Interviewer: How can an antibody grip a surface that mixes acidic side chains, exposed backbone and hydrophobic patches? That is the problem at this site on the FeS cluster biogenesis domain-containing protein from Peptoniphilus.

The target sequence is: MRIDSLALKYLHENSIDYIVIKSTMDIQFLGCACGGGTEAKIVPVVEEGRGEFKDSSKFILEVIDNINVYIGKSILNNLDDNSEVSVESKFFKKKLVVKNFKSEVLNKI

The starting antibody Fv is: VH: EVQLVESGGGLVKPGGSLKLSCAASGFIFSNRRMSWVRQTPEKRLEWVAMIRSDGSEKYYPDSVKGRFTISRDNAKNTLYLQMSSLRSEDTAMYYCARGYFGLPNDYWGQGTLVTVSA VL: DIQMTQSPASQSASLGESVTITCLASQTVGLKLAWYQQKPGKSPQLLIYAAKALQDGVPSRFSGSGSGTKFSFKISSLQAEDFVSYYCQQTSGNSYTFGGGTKLEIK

Modelled complex:
Amino acid sequence: MRIDSLALKYLHENSIDYIVIKSTMDIQFLGCACGGGTEAKIVPVVEEGRGEFKDSSKFILEVIDNINVYIGKSILNNLDDNSEVSVESKFFKKKLVVKNFKSEVLNKI
Amino acid sequence: EVQLVESGGGLVKPGGSLKLSCAASGFIFSNRRMSWVRQTPEKRLEWVAMIRSDGSEKYYPDSVKGRFTISRDNAKNTLYLQMSSLRSEDTAMYYCARGYFGLPNDYWGQGTLVTVSA
Amino acid sequence: DIQMTQSPASQSASLGESVTITCLASQTVGLKLAWYQQKPGKSPQLLIYAAKALQDGVPSRFSGSGSGTKFSFKISSLQAEDFVSYYCQQTSGNSYTFGGGTKLEIK
């Protein structure tokens, strides 16, 4: 895993000491009128923090470019060397994201 | 249960070649960086190779660069070390070790012995 | 390659005492330092990563500290199983060099 240069600049400019990578469930309704259905998948969420991360028992620590990156133990198999922390800008808001996340689709058989 | 099983060690003469294998099970091999680490008779630990999870990049210390080649077959869950131009100082127990990104090795095999002797 | 200087090479101590082992890096490695334990006839086992983070299942009597070029590893309240060998390793960049090791012996 790596942090791209724009994300690193964002982190430094905002004095972010650590980031937390974990997952959430993204539930999408299939868009058909034929009875519908739901599709659930694990998507990454990146949180930012300053100081010391206090609740690390469910996380491993990877230090990347002097940034403390806390990775949820439940998503270790969803990441590899090609995964990347990036920044996206929408409507004048910047948000950290994870690229090349190996999503697992839940509730789909 | 995680397992790393090294094989292919043995006795070889200086200038000779040897290929080591490491069979992996109990984890997603294709997500992990893999390393070879050796322990000399004097008990010094020496890192000798690392390969990225997809095999795209390989890294070596100066002491083995150009003589050793790390490789992996993710379909067979197997790590390899091709050794050539072997020297007496290459005599060691060779361990296969599992990593995760730039983290240190969290699981090690039991090793395979390589002896380089005239 | 980054050179790691580990000291002492050997240390004697009694049960219940504390010991400290040090590693010096030839250049900064940030926080990318690990500590391993090796029992006789066994492969090394990771105790500490990122200078001070305990690996799962490692007793709290083991601790690490430091950053940059100077690192310390401490064992508090020594138990009989702790009298084995210990190694530091830096994992900065694409180089993974080890210290020379410390053998801990019961007095």

Designer: Every structure and outcome here is computed, with no binding measurements involved. Numbering runs sequentially along each chain. HC and LC mark the antibody's heavy and light chains, and unprefixed residues are the target's. Each design is compared with its parent, the best so far.

Interviewer: Does HC G102N, in CDR-H3, bind more tightly than the parent?

Designer: No, it is predicted to bind about as tightly. Glycine's backbone hydrogen bond to E62 disappears and asparagine only grazes that residue, while HC F101 gains contact with it, perhaps compensating. The parent stays.

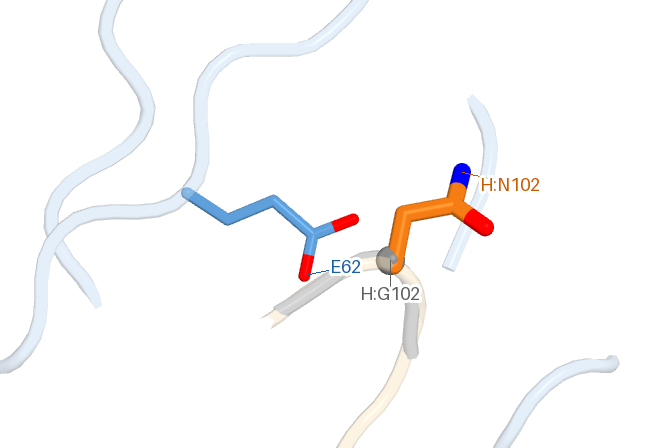
HC G102N beside target E62, with the old side chain gray, the new one orange and target residues blue. Here and below, any dashes link polar atoms that lie close in one sampled model; the text follows the consensus of the predictions, so the two can differ.

Interviewer: Does its neighbor HC F101G improve binding?

Designer: Yes, in the prediction, and it becomes the parent. Phenylalanine lies against M1, I71, L79, D80 and D81, whereas glycine merely brushes E62 and D81. Lost contacts don't explain a gain, though a bulky ring may sit poorly beside the aspartates.

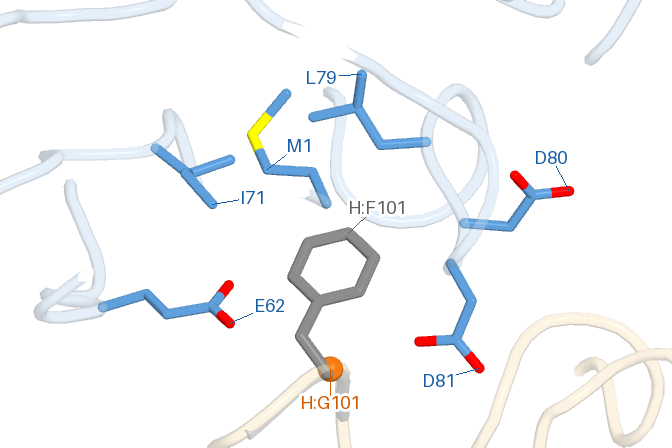
HC F101G with target M1, E62, I71, L79, D80 and D81.

Interviewer: Verdict on HC R33Y+R52S, in CDR-H1 and CDR-H2?

Designer: Strongly detrimental, as modelled, with no reliable placement of the antibody. In the parent, HC R33 forms a salt bridge with D81, and HC R52 hydrogen-bonds to N82 and the D81 backbone. Removing both positive charges probably undermines this anchor, but their shares can't be separated.

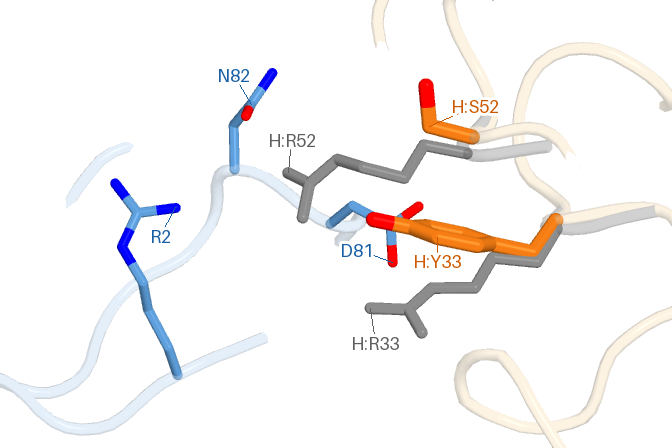
HC R33Y+R52S laid onto the parent's pose, with target R2, D81 and N82.

Interviewer: Does HC Y100L + LC Y49F bind more tightly?

Designer: No, far less tightly by prediction, and again the pose is uncertain. HC Y100 rests on I60 and L76, hydrogen-bonding to the L76 backbone. Framework residue LC Y49 both rests on L61 and bonds to its backbone. Neither replacement has a hydroxyl, and either loss could matter.

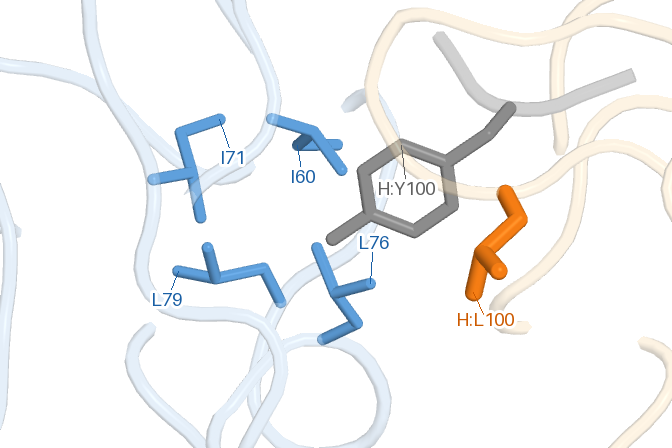
HC Y100L with target I60, I71, L76 and L79.

Interviewer: Does HC N31R+G102N improve binding?

Designer: Yes, it is expected to, and both replacements carry forward. In CDR-H1, arginine trades asparagine's hydrogen bond to the L79 backbone for one to the N77 backbone, and lies along N77 and K102. HC N102 keeps glycine's bond to E62, packs there and adds a bond to the V63 backbone. Its earlier neutral result came with HC F101 present, so neither replacement gets sole credit.

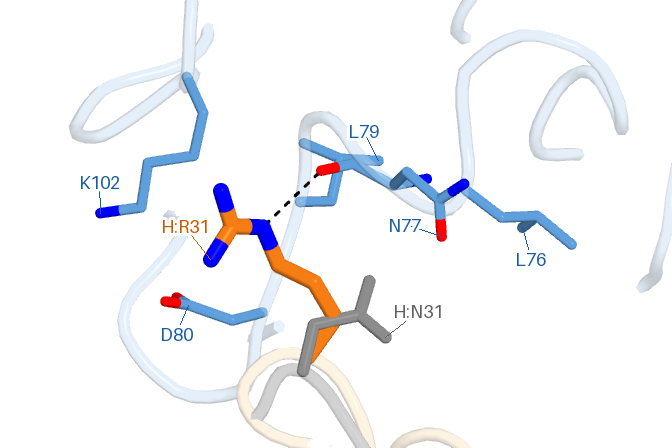
HC N31R with target L76, N77, L79, D80 and K102.

Interviewer: Verdict on HC R33H?

Designer: Predicted to be detrimental. Histidine, shorter and mostly uncharged, scarcely reaches D81. The salt bridge goes, as does HC R52's bond to the D81 backbone, suggesting that arginine's reach and charge both help.

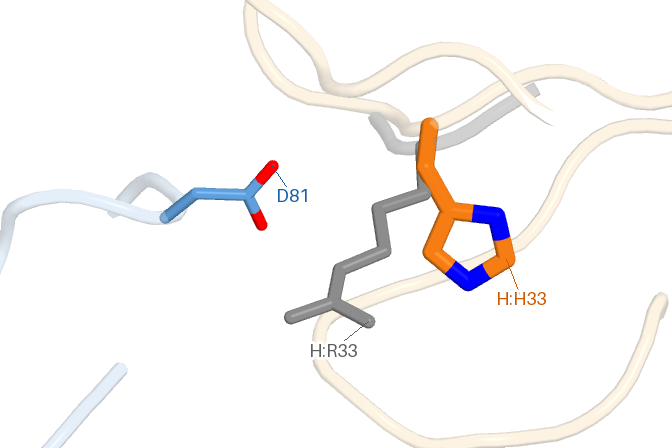
HC R33H with target D81.

Interviewer: Does HC S53T, in CDR-H2, bind more tightly?

Designer: Yes, as computed, making it the new parent. Threonine retains serine's hydrogen bonds to D81 and adds packing against D80 and D81. Its extra methyl plausibly fills space without sacrificing the hydroxyl.

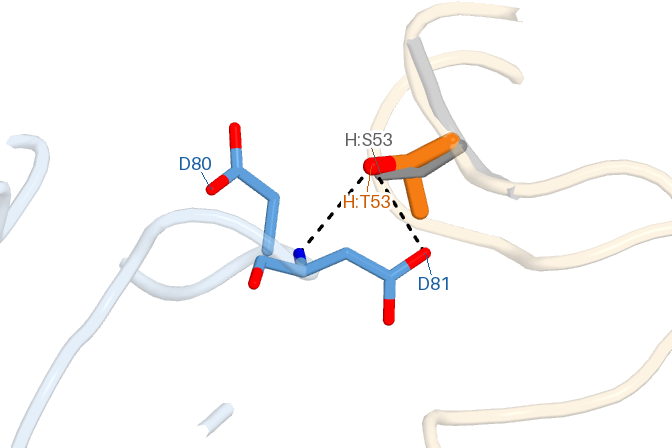
HC S53T with target D80 and D81.

Interviewer: Does HC R31T+L103N improve binding?

Designer: No, predicted binding worsens. Threonine hydrogen-bonds to N77 but loses arginine's backbone bond and its reach to K102. In CDR-H3, asparagine keeps leucine's contact with E62 and adds a bond to the L61 backbone. New hydrogen bonds apparently don't repay what is lost, though either replacement could be responsible.

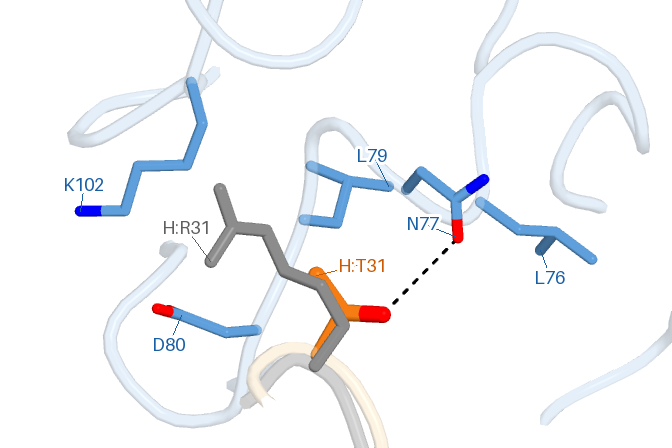
HC R31T with target L76, N77, L79, D80 and K102.

Interviewer: Verdict on LC D56E, in CDR-L2?

Designer: Neutral in the model, so aspartate stays. Both acids form a salt bridge with K73, which seems to tolerate either length.

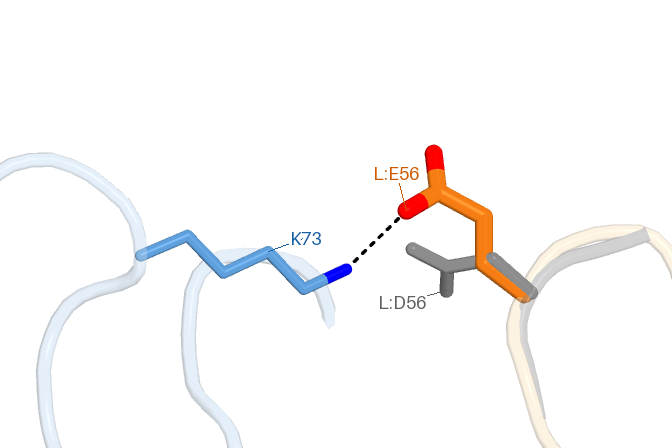
LC D56E with target K73.

Interviewer: Does HC L103E bind more tightly?

Designer: No, it is expected to bind far less tightly. Glutamate still lies against E62, probably bringing charge repulsion that leucine avoids. It gains a bond to the V63 backbone, as does LC K32, but HC N102 loses its own, and HC Y100 loses its bond to L76.

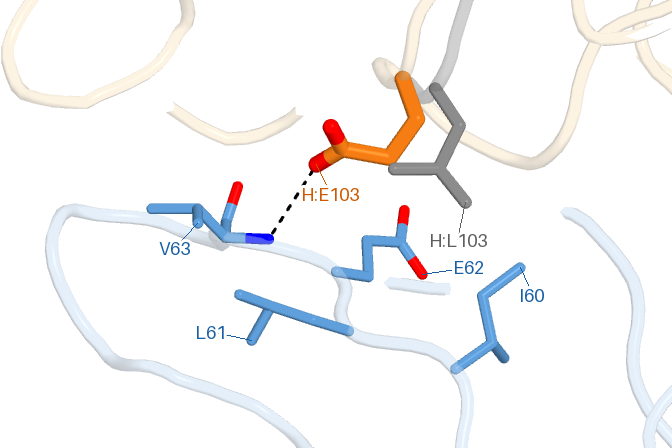
HC L103E with target I60, L61, E62 and V63.

Interviewer: Does HC I28V, in CDR-H1, improve binding?

Designer: No, the prediction is roughly neutral, and isoleucine stays. Valine, also nonpolar and beta-branched, sits against N77 in the same way.

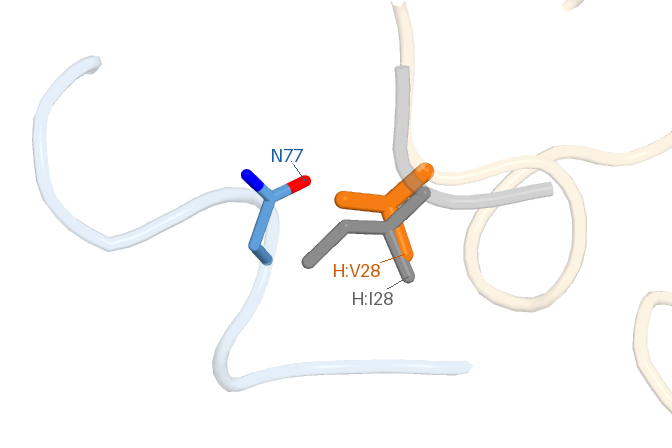
HC I28V with target N77.

Interviewer: Verdict on HC I28N?

Designer: Strongly detrimental, by prediction. Asparagine still meets N77, so that contact alone doesn't explain it. HC R31 gains a salt bridge to D80, but HC T53 and LC Y49 lose bonds to the D81 and L61 backbones, suggesting a wider shift.

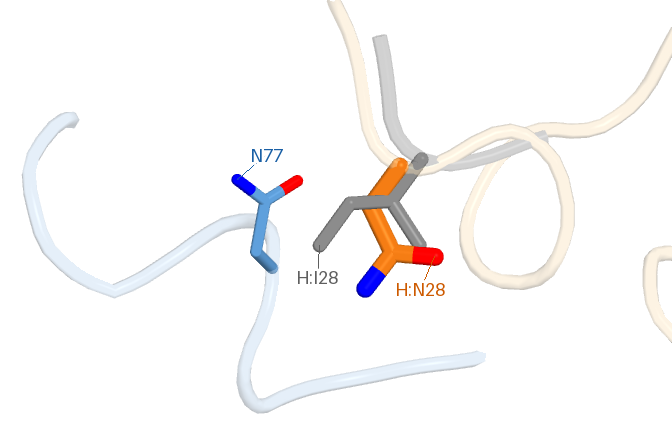
HC I28N with target N77.

Interviewer: Does HC I28T bind more tightly?

Designer: No, less tightly in the model. Threonine hardly contacts N77. It has nearly valine's shape, so its polarity is the likely drawback.

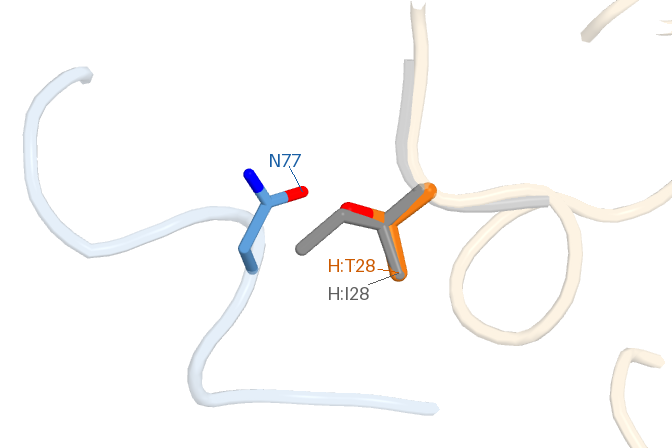
HC I28T with target N77.

Interviewer: Does HC Y100R improve binding?

Designer: No, computed binding gets worse. Arginine keeps the packing and backbone bond at L76 but leaves I60. The aromatic ring seems better suited to spanning those hydrophobic residues.

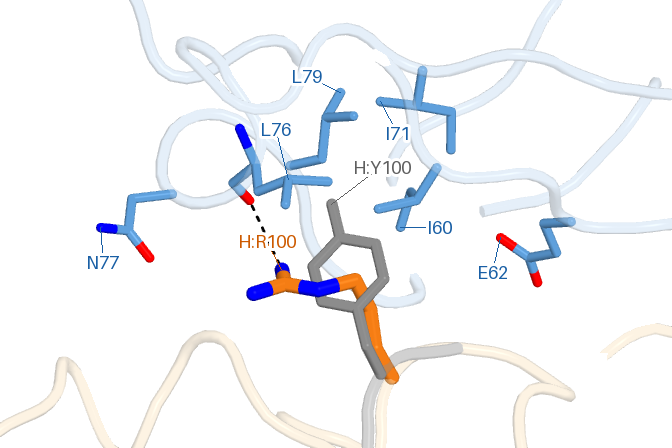
HC Y100R with target I60, E62, I71, L76, N77 and L79.

Interviewer: Verdict on HC I28K+D54K?

Designer: Predicted to be strongly detrimental. HC K28 still contacts N77, but HC K54, in CDR-H2, loses aspartate's hydrogen bond to N82. HC R33 lets go of D81, despite new salt bridges from HC R31 to D80 and HC R52 to D81. Extra positive charge may rearrange the existing pairings.

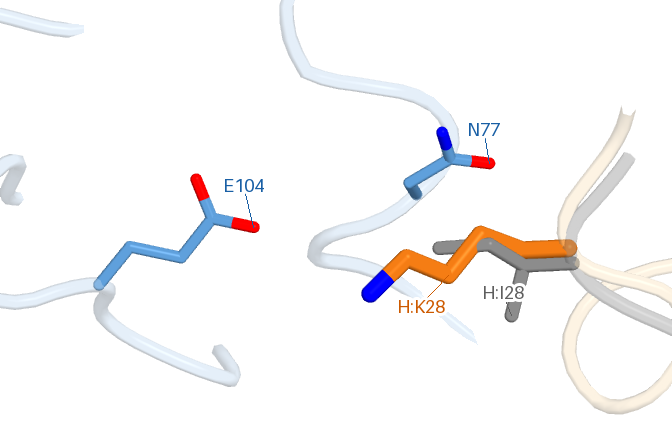
HC I28K with target N77 and E104.

Interviewer: Does HC R52N+D54L bind more tightly?

Designer: No, far less tightly, as modelled. Asparagine removes arginine's potentially repulsive approach to R2, but also its packing and backbone bond at D81. Leucine's side chain cannot hydrogen-bond to N82. HC R33 and HC T53 lose D81 contacts too, so the whole polar cluster appears to loosen.

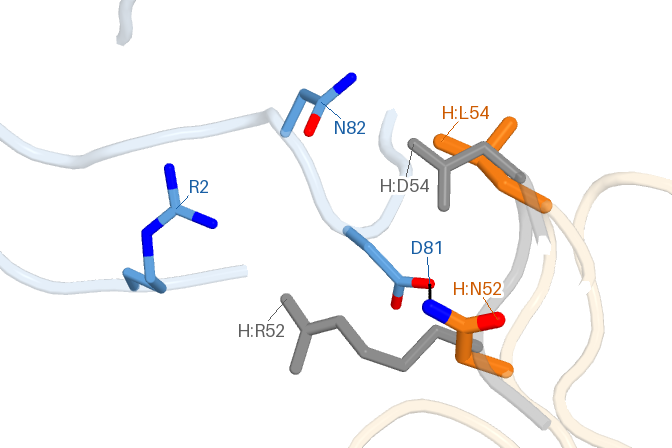
HC R52N+D54L with target R2, D81 and N82.

Interviewer: Does HC I28L+R31K improve binding?

Designer: No, predicted binding is much worse. Both still touch N77, but lysine gives up arginine's backbone bond and K102 contact while pairing with D80. HC T53 and HC Y100 also lose bonds to the target backbone. Preserving hydrophobicity and charge seems insufficient, though neither replacement is isolated.

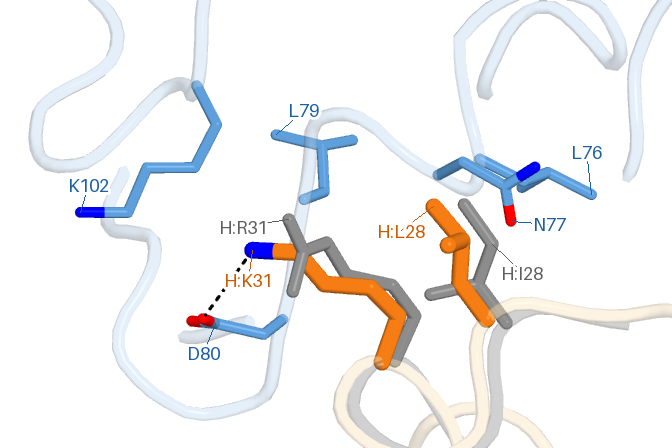
HC I28L+R31K with target L76, N77, L79, D80 and K102.

Interviewer: Which design comes out best?

Designer: HC N31R+S53T+F101G+G102N, predicted to bind far better than the start, with a confidently modelled interface.

Its sequence is: VH: EVQLVESGGGLVKPGGSLKLSCAASGFIFSRRRMSWVRQTPEKRLEWVAMIRTDGSEKYYPDSVKGRFTISRDNAKNTLYLQMSSLRSEDTAMYYCARGYGNLPNDYWGQGTLVTVSA VL: DIQMTQSPASQSASLGESVTITCLASQTVGLKLAWYQQKPGKSPQLLIYAAKALQDGVPSRFSGSGSGTKFSFKISSLQAEDFVSYYCQQTSGNSYTFGGGTKLEIK

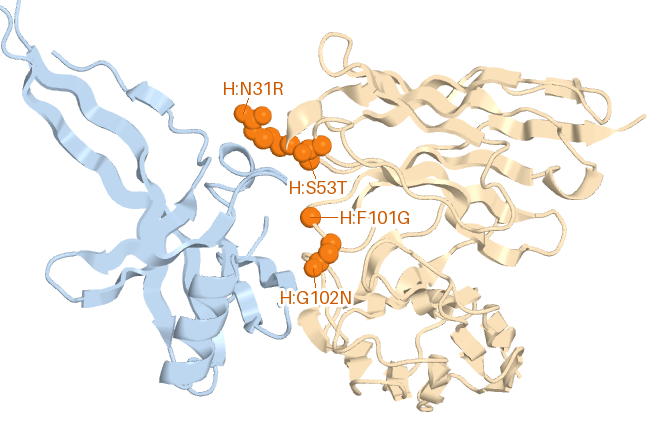
The final complex, with the target pale blue, the antibody pale orange and side chains that differ from the start as orange spheres.

Interviewer: What does this target want from a binder?

Designer: The predictions favor a polar cluster around D81 and N82: arginine at HC 33 and threonine at HC 53, alongside HC R52 and HC D54, which are only replaced in pairs. Beside N77, they favor isoleucine or valine at HC 28, with arginine at HC 31.

In CDR-H3, they favor tyrosine at HC 100 spanning I60 and L76, and glycine over phenylalanine at HC 101. The best design also sets HC N102 and HC L103 against E62, LC Y49 on L61, and an acid at LC 56 facing K73.

They disfavor polar residues at HC 28, an acid at HC 103 and the loss of HC R33's salt bridge. New salt bridges to D80 appear only in designs predicted to be much weaker, so avoid trading established contacts, especially hydrogen bonds to the target backbone, for an extra charge pair.